The target is an SCP2 sterol-binding domain-containing protein from Sporolactobacillaceae. Its binding site is a largely helical, leucine-rich surface bordered by charged side chains.

Target sequence: MLRERSEHFIDALSQKPSLTPLYKNRRFTVEIQDGYERVWIELADGKCRLLDTEPLEVDITVSGDAQMIETLMDGRERMLLMDEEGRLEVDGTLRNLLALESLFVLTGDEADSWHHRA

Starting 80-residue minibinder: MSNKEERKNYRGYAPYLDRALPAIRKIAEEEGRPLTDAQLAFAHFFFHDKWLESGGGNPDYEATEEDLEEILKEYEEELE

Predicted structure:
């Protein structure tokens, strides 16, 4: 489930080269866990890939139950709002979190939803 | 100290962003140059940097045509 969603996100991102400025000159590694699985995603040099092993350093951590992780990765709600409401727990610098939030929203089911405030 | 301290400043940033992004979008539309979603997302970084430079918030900050030109220039530079 989480690994398949991560592969879907990576594929969706590869189909949208206009989003490359959000991560081209950045390098950050994301750990996502849903209580059953953990995945690591690396964004660097205009590329996004799923890592096979735990990296030495992680820049962002995201944890939540499987339903909340699904909501996040489908881009249906803003990550930082979900964190503020206690539906996710996220850690990272604000700039990296804003980049990741934008990538989930803009590759998700509701690409224009980041204007949306609950 | 963790990155949580920087995220605590997010509460002050969200109201600032809610004003600045619609304003820059309106400026672009009035000039016949509507922003794409990707360009609007990239504008987050521009306004986040302005917010940090102001010491955690300038509630009176207003987006300008100069901001629009800088955002688009930087976006195109990163697109390559």

All structures and binding effects here come from computation, and none has been measured. Mutations are always in the binder, whose third helix initially lies across the target's Leu22 and Leu98, flanked by its first and fourth helices.

The first candidate combines Leu17→Trp, Asp18→Trp, Ala41→Lys and Phe42→Trp. Positions 17 and 18 make no lasting contact, while Ala41 touches target Leu22 and Phe42 covers target Pro21 and Leu22. The calculation disfavors it. No reliable pose emerges, so contacts cannot explain why.

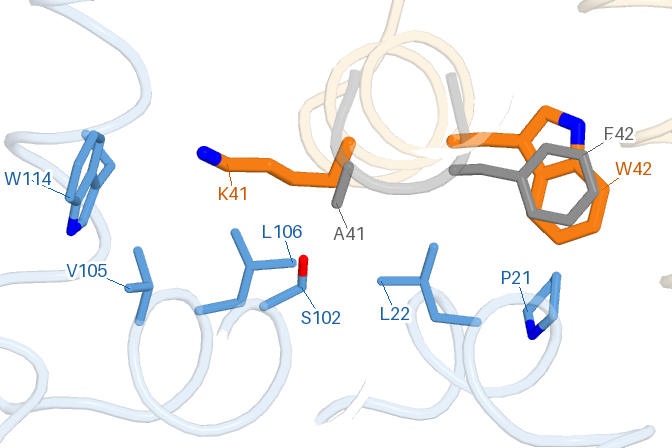
Ala41→Lys and Phe42→Trp near target Pro21, Leu22 and Ser102, with old side chains gray, new ones orange and target residues blue. Dashes in these pictures mark polar contacts in a single prediction; a bond that most other predictions lack is treated as absent in the text.

Next come Ala14→Arg, at a position without stable contact, and Ala41→Glu, beside target Leu22. This pair is predicted to bind far more tightly and becomes the current lead. Arg14 forms a salt bridge with target Glu84. Glu41 rests against the target's Leu22 and Leu106, pairs with its Arg78 and hydrogen-bonds to its Ser102. Both new charges find partners, so either or both could explain the gain.

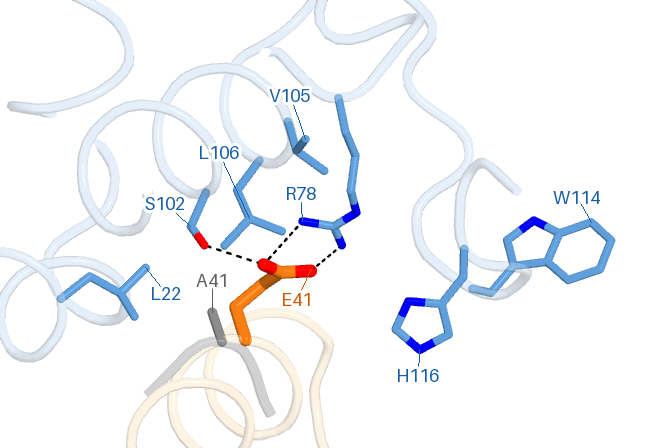
Ala41→Glu with target Leu22, Arg78, Ser102 and Leu106.

Tyr10→Leu, Asp37→Pro, Phe45→Leu and His48→Ala follow. Tyr10, Phe45 and His48 all touch target Leu98 and neighboring leucines, and Asp37 hydrogen-bonds to target Ser113. The calculation favors this candidate, which is carried forward. Leu10 keeps target Leu94, Leu45 nestles among target Leu22, Arg95, Leu98 and Ala99, and Pro37 and Ala48 only graze the surface. Smaller side chains may let the helix settle, as binder Asp49 now reaches target Arg26.

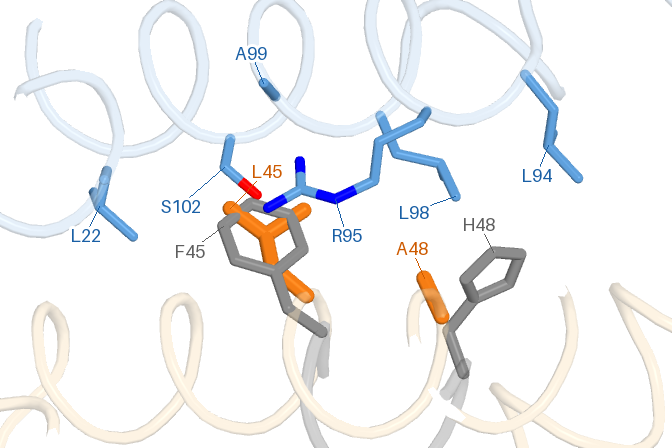
Phe45→Leu and His48→Ala with target Leu22, Leu94, Arg95, Leu98 and Ala99.

Glu41→Val, Phe42→Tyr and Leu52→Ala alter the partners of target Arg78, Pro21 and Arg95, respectively. Predicted binding is much weaker. Tyr42 keeps the old contacts and Ala52 loses touch. Val41 still fills space but cannot form glutamate's salt bridge or hydrogen bond, a plausible cause.

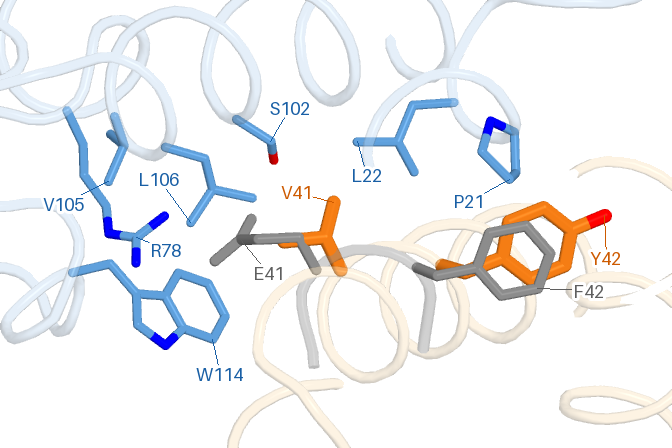
Glu41→Val and Phe42→Tyr with target Pro21, Leu22, Arg78 and Ser102.

Another candidate carries Ala38→Thr, Phe42→Ile, Leu45→Trp and Glu78→Lys. On the target, Ala38 touches Ser18, Phe42 covers Pro21 and Leu22, Leu45 sits by Leu98, and Glu78 hydrogen-bonds to Lys24 and Asn25. It is strongly disfavored. Thr38 and Ile42 shift partners, Lys78 disengages, and Trp45 leaves target Leu98 and reaches Arg26 and Leu103. The large ring may unseat the helix.

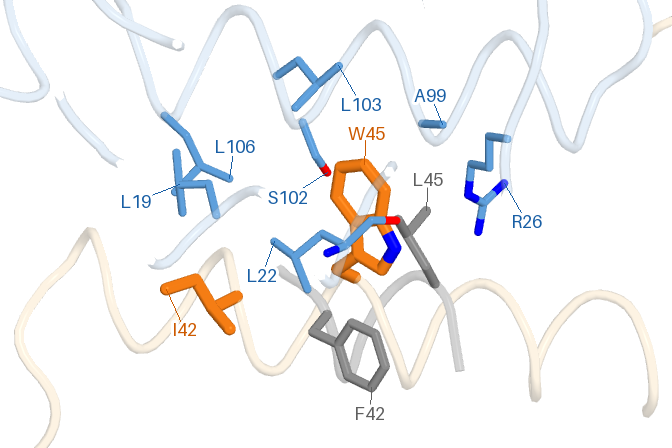
Leu45→Trp and Phe42→Ile with target Leu19, Leu22, Arg26, Ala99 and Leu103.

Lys4→Tyr, Ala38→Leu, Glu41→Val and Asp49→Tyr arrive together. Lys4 currently has no firm partner, Ala38 touches target Ser18, Glu41 pairs with target Arg78, and Asp49 with target Arg26 and Arg95. This binder is predicted to bind far more weakly, and it cannot be placed with confidence. Removing both acids that face arginines is a reasonable suspect.

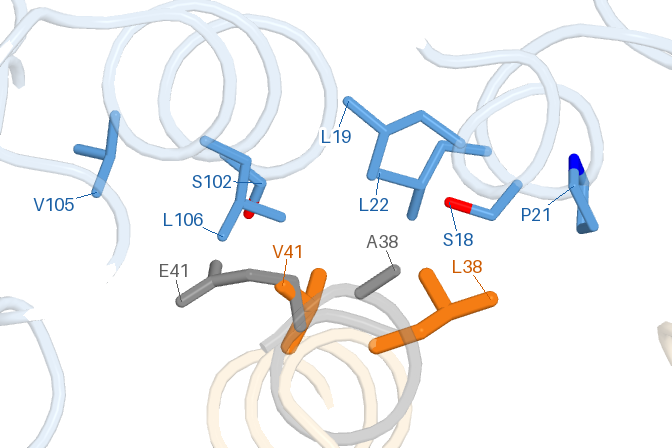
Glu41→Val and Ala38→Leu near target Ser18, Leu22 and Ser102.

In the candidate with Leu40→Ile, His44→Lys and Leu79→Ala, the old Leu40 is out of contact, His44 brushes the target around Glu101, and Leu79 touches target Ser18 and Pro21. Tighter binding is predicted, making this the current lead. Ile40 stays clear and Ala79 keeps target Pro21. Lys44 pairs with the target's Glu101 and hydrogen-bonds to its Ser102 and Leu98 backbone, which probably outweighs the repulsion from target Arg78 nearby.

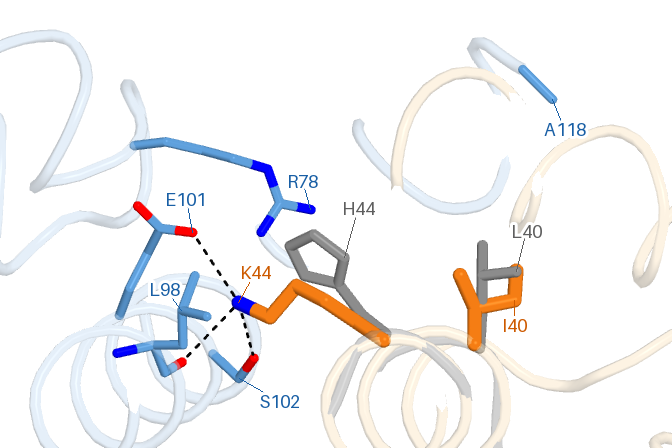
His44→Lys and Leu40→Ile with target Arg78, Leu98, Glu101 and Ser102.

Now consider Tyr13→Gln, Glu41→Leu, Glu77→Lys and Glu80→Gln. Tyr13 leans on target Leu94, Glu41 bonds to target Arg78 and Ser102, Glu77 skims target Lys24, and Glu80 is free. The calculation heavily disfavors the set and finds no dependable arrangement. The cause is uncertain, though position 41 has again lost its acid.

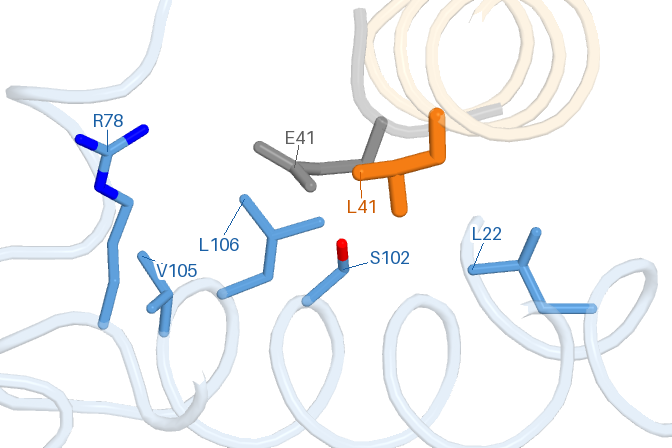
Glu41→Leu near target Leu22, Arg78 and Ser102.

Asn3→Met, Lys4→Glu, Tyr13→Lys and Phe42→Tyr come next. Asn3 hydrogen-bonds to target Asp91, Lys4 in this lead pairs with target Asp83 and Glu89, Tyr13 meets target Leu94, and Phe42 covers target Pro21 and Leu22. The candidate is predicted to bind much more weakly. Met3 moves to target Thr93 and Tyr42 stays put, while Glu4 and Lys13 lose contact. Charge reversal beside an acidic edge and lost nonpolar packing may both contribute.

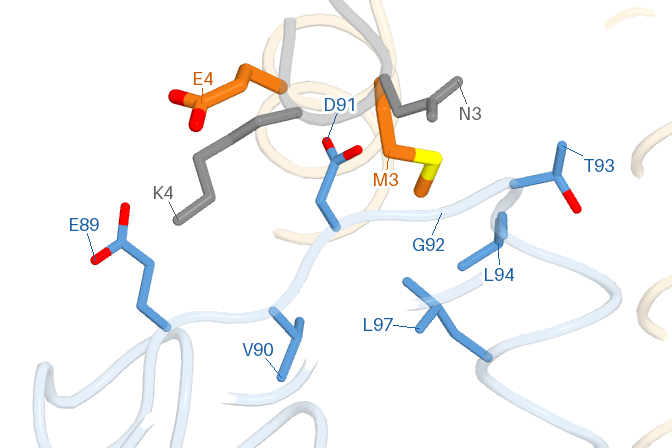
Asn3→Met and Lys4→Glu with target Glu89, Asp91 and Thr93.

Tyr13→Leu and Leu45→Glu change a neighbor of target Leu94 and the residue lodged between target Leu22 and Leu98. Modelled binding weakens sharply. Leu13 retains its contact, but Glu45 abandons those leucines to pair with target Arg26, which binder Asp49 loses. The new salt bridge seems merely to replace an old one at the cost of hydrophobic packing.

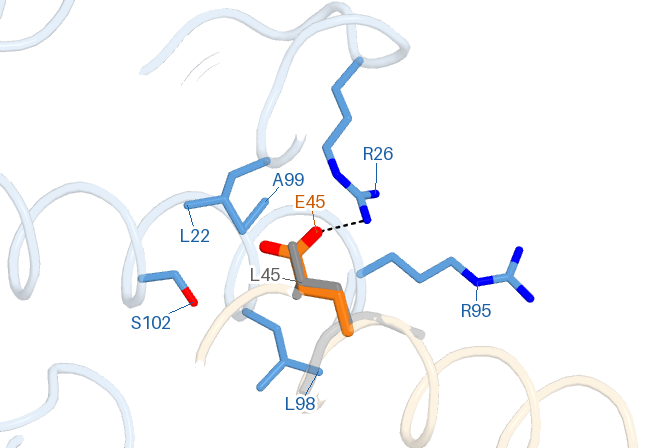
Leu45→Glu with target Leu22, Arg26, Leu98 and Ala99.

With Arg25→Ile, Leu52→Asp and Glu80→Leu, only Leu52 starts in contact, lightly, with target Leu94 and Arg95. This candidate is disfavored. Ile25 and Asp52 make no lasting contact, and Leu80 just reaches target Lys24. Binder Lys44 loses its bond to the target backbone, hinting at a shift, but no clear cause emerges.

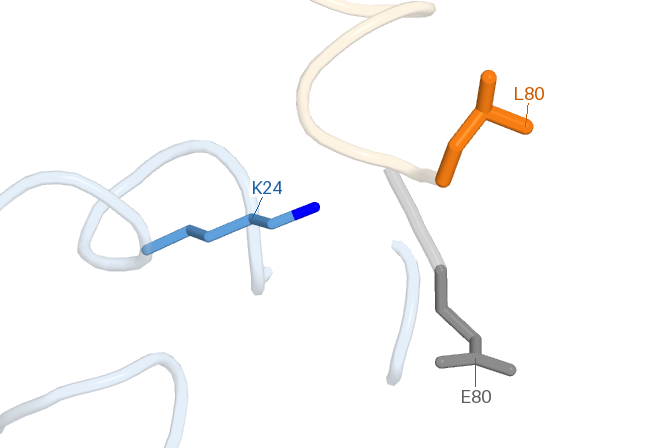
Glu80→Leu near target Lys24, with the old binder overlaid on the new pose.

Asn3→Tyr, Arg14→Glu and Pro37→Ile replace residues that bond to target Asp91, pair with target Glu84 and graze target Leu106, respectively. Weaker binding is predicted. Tyr3 reaches target Leu80, Leu94 and Leu97, and Ile37 settles on target Leu106. However, Glu14 disengages and binder Arg7 loses its bonds to target Asp83 and Val90. The added packing apparently cannot repay these polar losses.

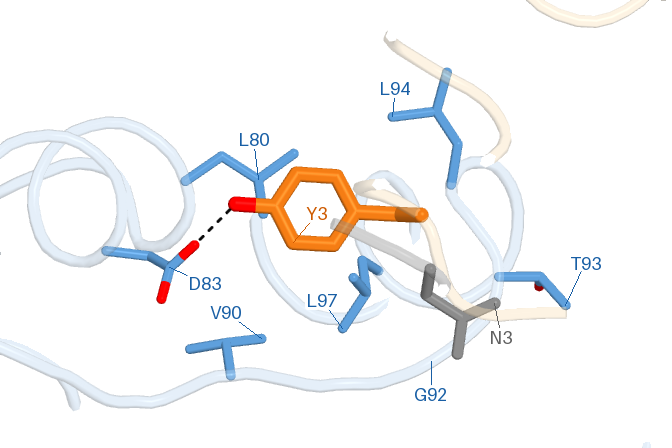
Asn3→Tyr with target Leu80, Asp83, Leu94 and Leu97, the old binder overlaid on the new pose.

The next pair is Asn3→Lys and Glu78→Leu. Asn3 bonds to target Asp91, while Glu78 lies against target Pro21 and Lys24 and bonds to target Asn25. Predicted binding is essentially unchanged, and the current lead stays. Lys3 disengages and binder Arg7 loses its polar links, whereas Leu78 keeps the packing and adds a backbone hydrogen bond to target Lys24. The effects may cancel.

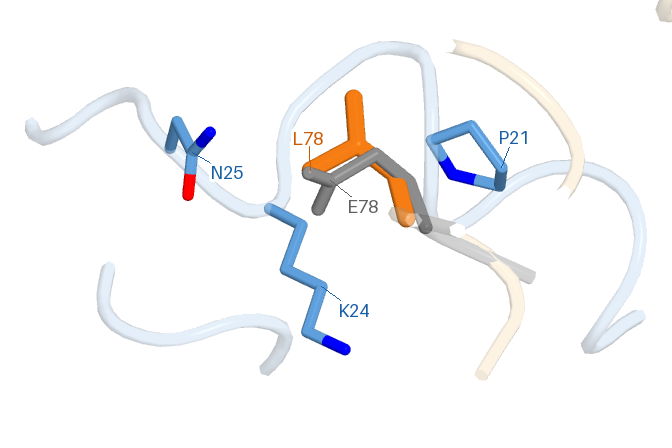
Glu78→Leu with target Pro21, Lys24 and Asn25.

Asn3→Asp and Glu80→Leu alter the partner of target Asp91 and a free terminal residue. The calculation sees little difference, and neither is kept. Asp3 touches target Gly92 and Thr93 despite the like charge of Asp91, and Leu80 brushes target Lys24. Both positions appear to allow some variation.

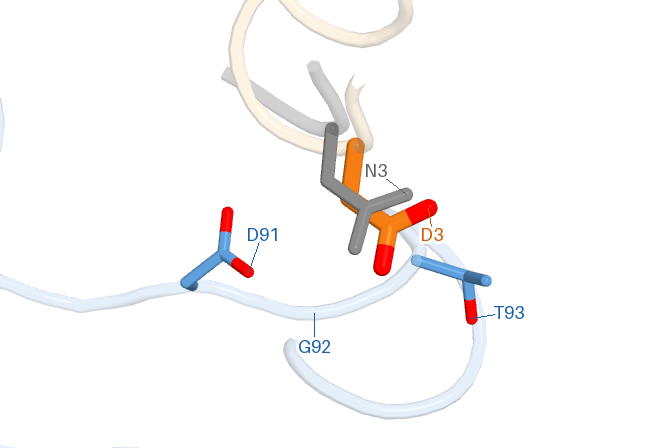
Asn3→Asp with target Asp91, Gly92 and Thr93.

Leu52→Val is then combined with Glu78→Leu. Leu52 skims target Leu94 and Arg95, and Glu78 contacts target Pro21, Lys24 and Asn25. This candidate is favored and becomes the current lead. Val52 is out of contact, Leu78 lies on target Pro21 and Lys24, and the backbones of binder Leu78 and Glu80 both hydrogen-bond to that lysine. A better-seated chain end is plausible, although neither mutation is tested alone.

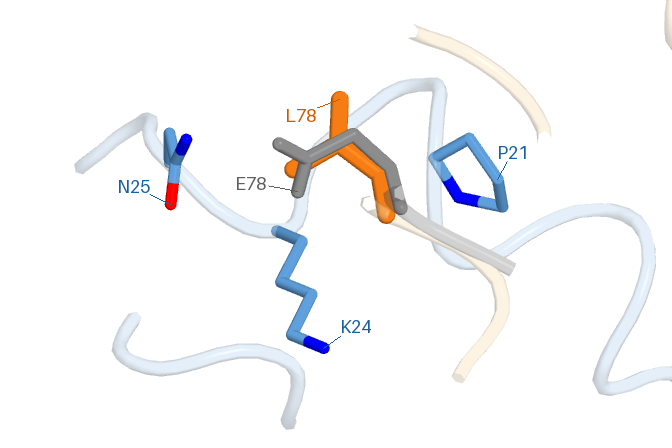
Glu78→Leu beside target Pro21, Lys24 and Asn25.

Of the residues changed by Lys4→Glu, Asp60→Ala and Tyr61→Glu, only Lys4 now reaches the target, faintly, at Asp91. The result is predicted to bind more weakly. None of the new residues makes steady contact, so the interface offers little explanation, though extra negative charge near the target's acidic edge could matter.

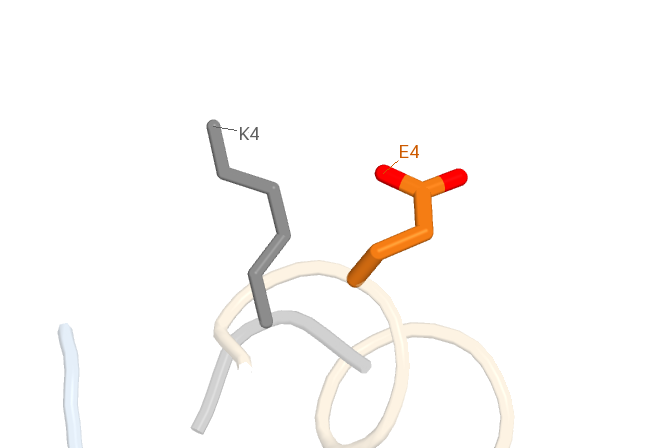
Lys4→Glu, with no target residue close enough to draw.

Asn3→Lys and Glu29→Lys change the hydrogen-bond partner of target Asp91 and a residue outside the interface. The calculation disfavors the pair. Lys3 forms a salt bridge with target Asp91, but binder Arg7 slips off target Leu94 and Leu97. As in the earlier Lys3 candidate, disturbing Arg7 may be costly.

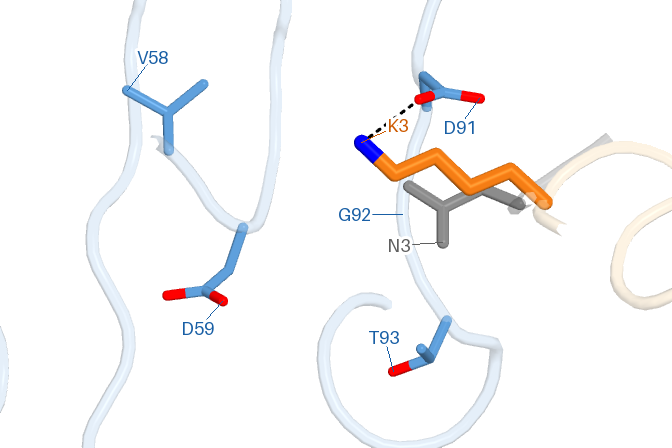
Asn3→Lys with target Asp59, Asp91, Gly92 and Thr93.

The best design overall is therefore the lead that gained Leu52→Val and Glu78→Leu. It also carries Tyr10→Leu, Ala14→Arg, Asp37→Pro, Leu40→Ile, Ala41→Glu, His44→Lys, Phe45→Leu, His48→Ala and Leu79→Ala. It is predicted to bind far more tightly than the start, with a confidently modelled interface.

Final sequence: MSNKEERKNLRGYRPYLDRALPAIRKIAEEEGRPLTPAQIEFAKLFFADKWVESGGGNPDYEATEEDLEEILKEYEELAE

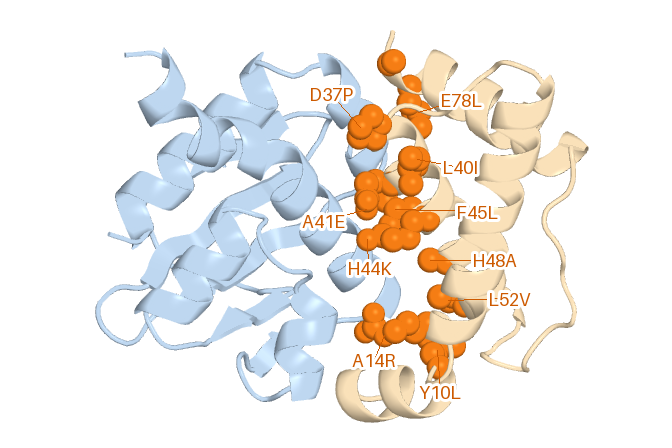
The final complex, with the target pale blue, the binder pale orange and side chains that differ from the start as orange spheres.

For this target, the predictions favor a nonpolar center ringed by matched charges. At the center, binder Leu45 fits between target Leu22 and Leu98, Phe42 covers target Pro21 and Leu22, and binder Leu10 and Tyr13 meet target Leu94. Around them, the favored designs place acids at 41, facing target Arg78 and Ser102, and at 49, facing target Arg26 and Arg95. They place bases at 7, 14 and 44, opposite target Asp83, Glu84 and Glu101. At the binder's end, Tyr75, Leu78 and Ala79 lie against target Pro21, with backbone hydrogen bonds to target Lys24.

Because mutations always come in groups, individual effects remain inferences. Still, the predictions argue against nonpolar replacements for binder Glu41, tryptophan or an acid at 45, acids at 4 or 14, and substitutions at 3 that disturb binder Arg7.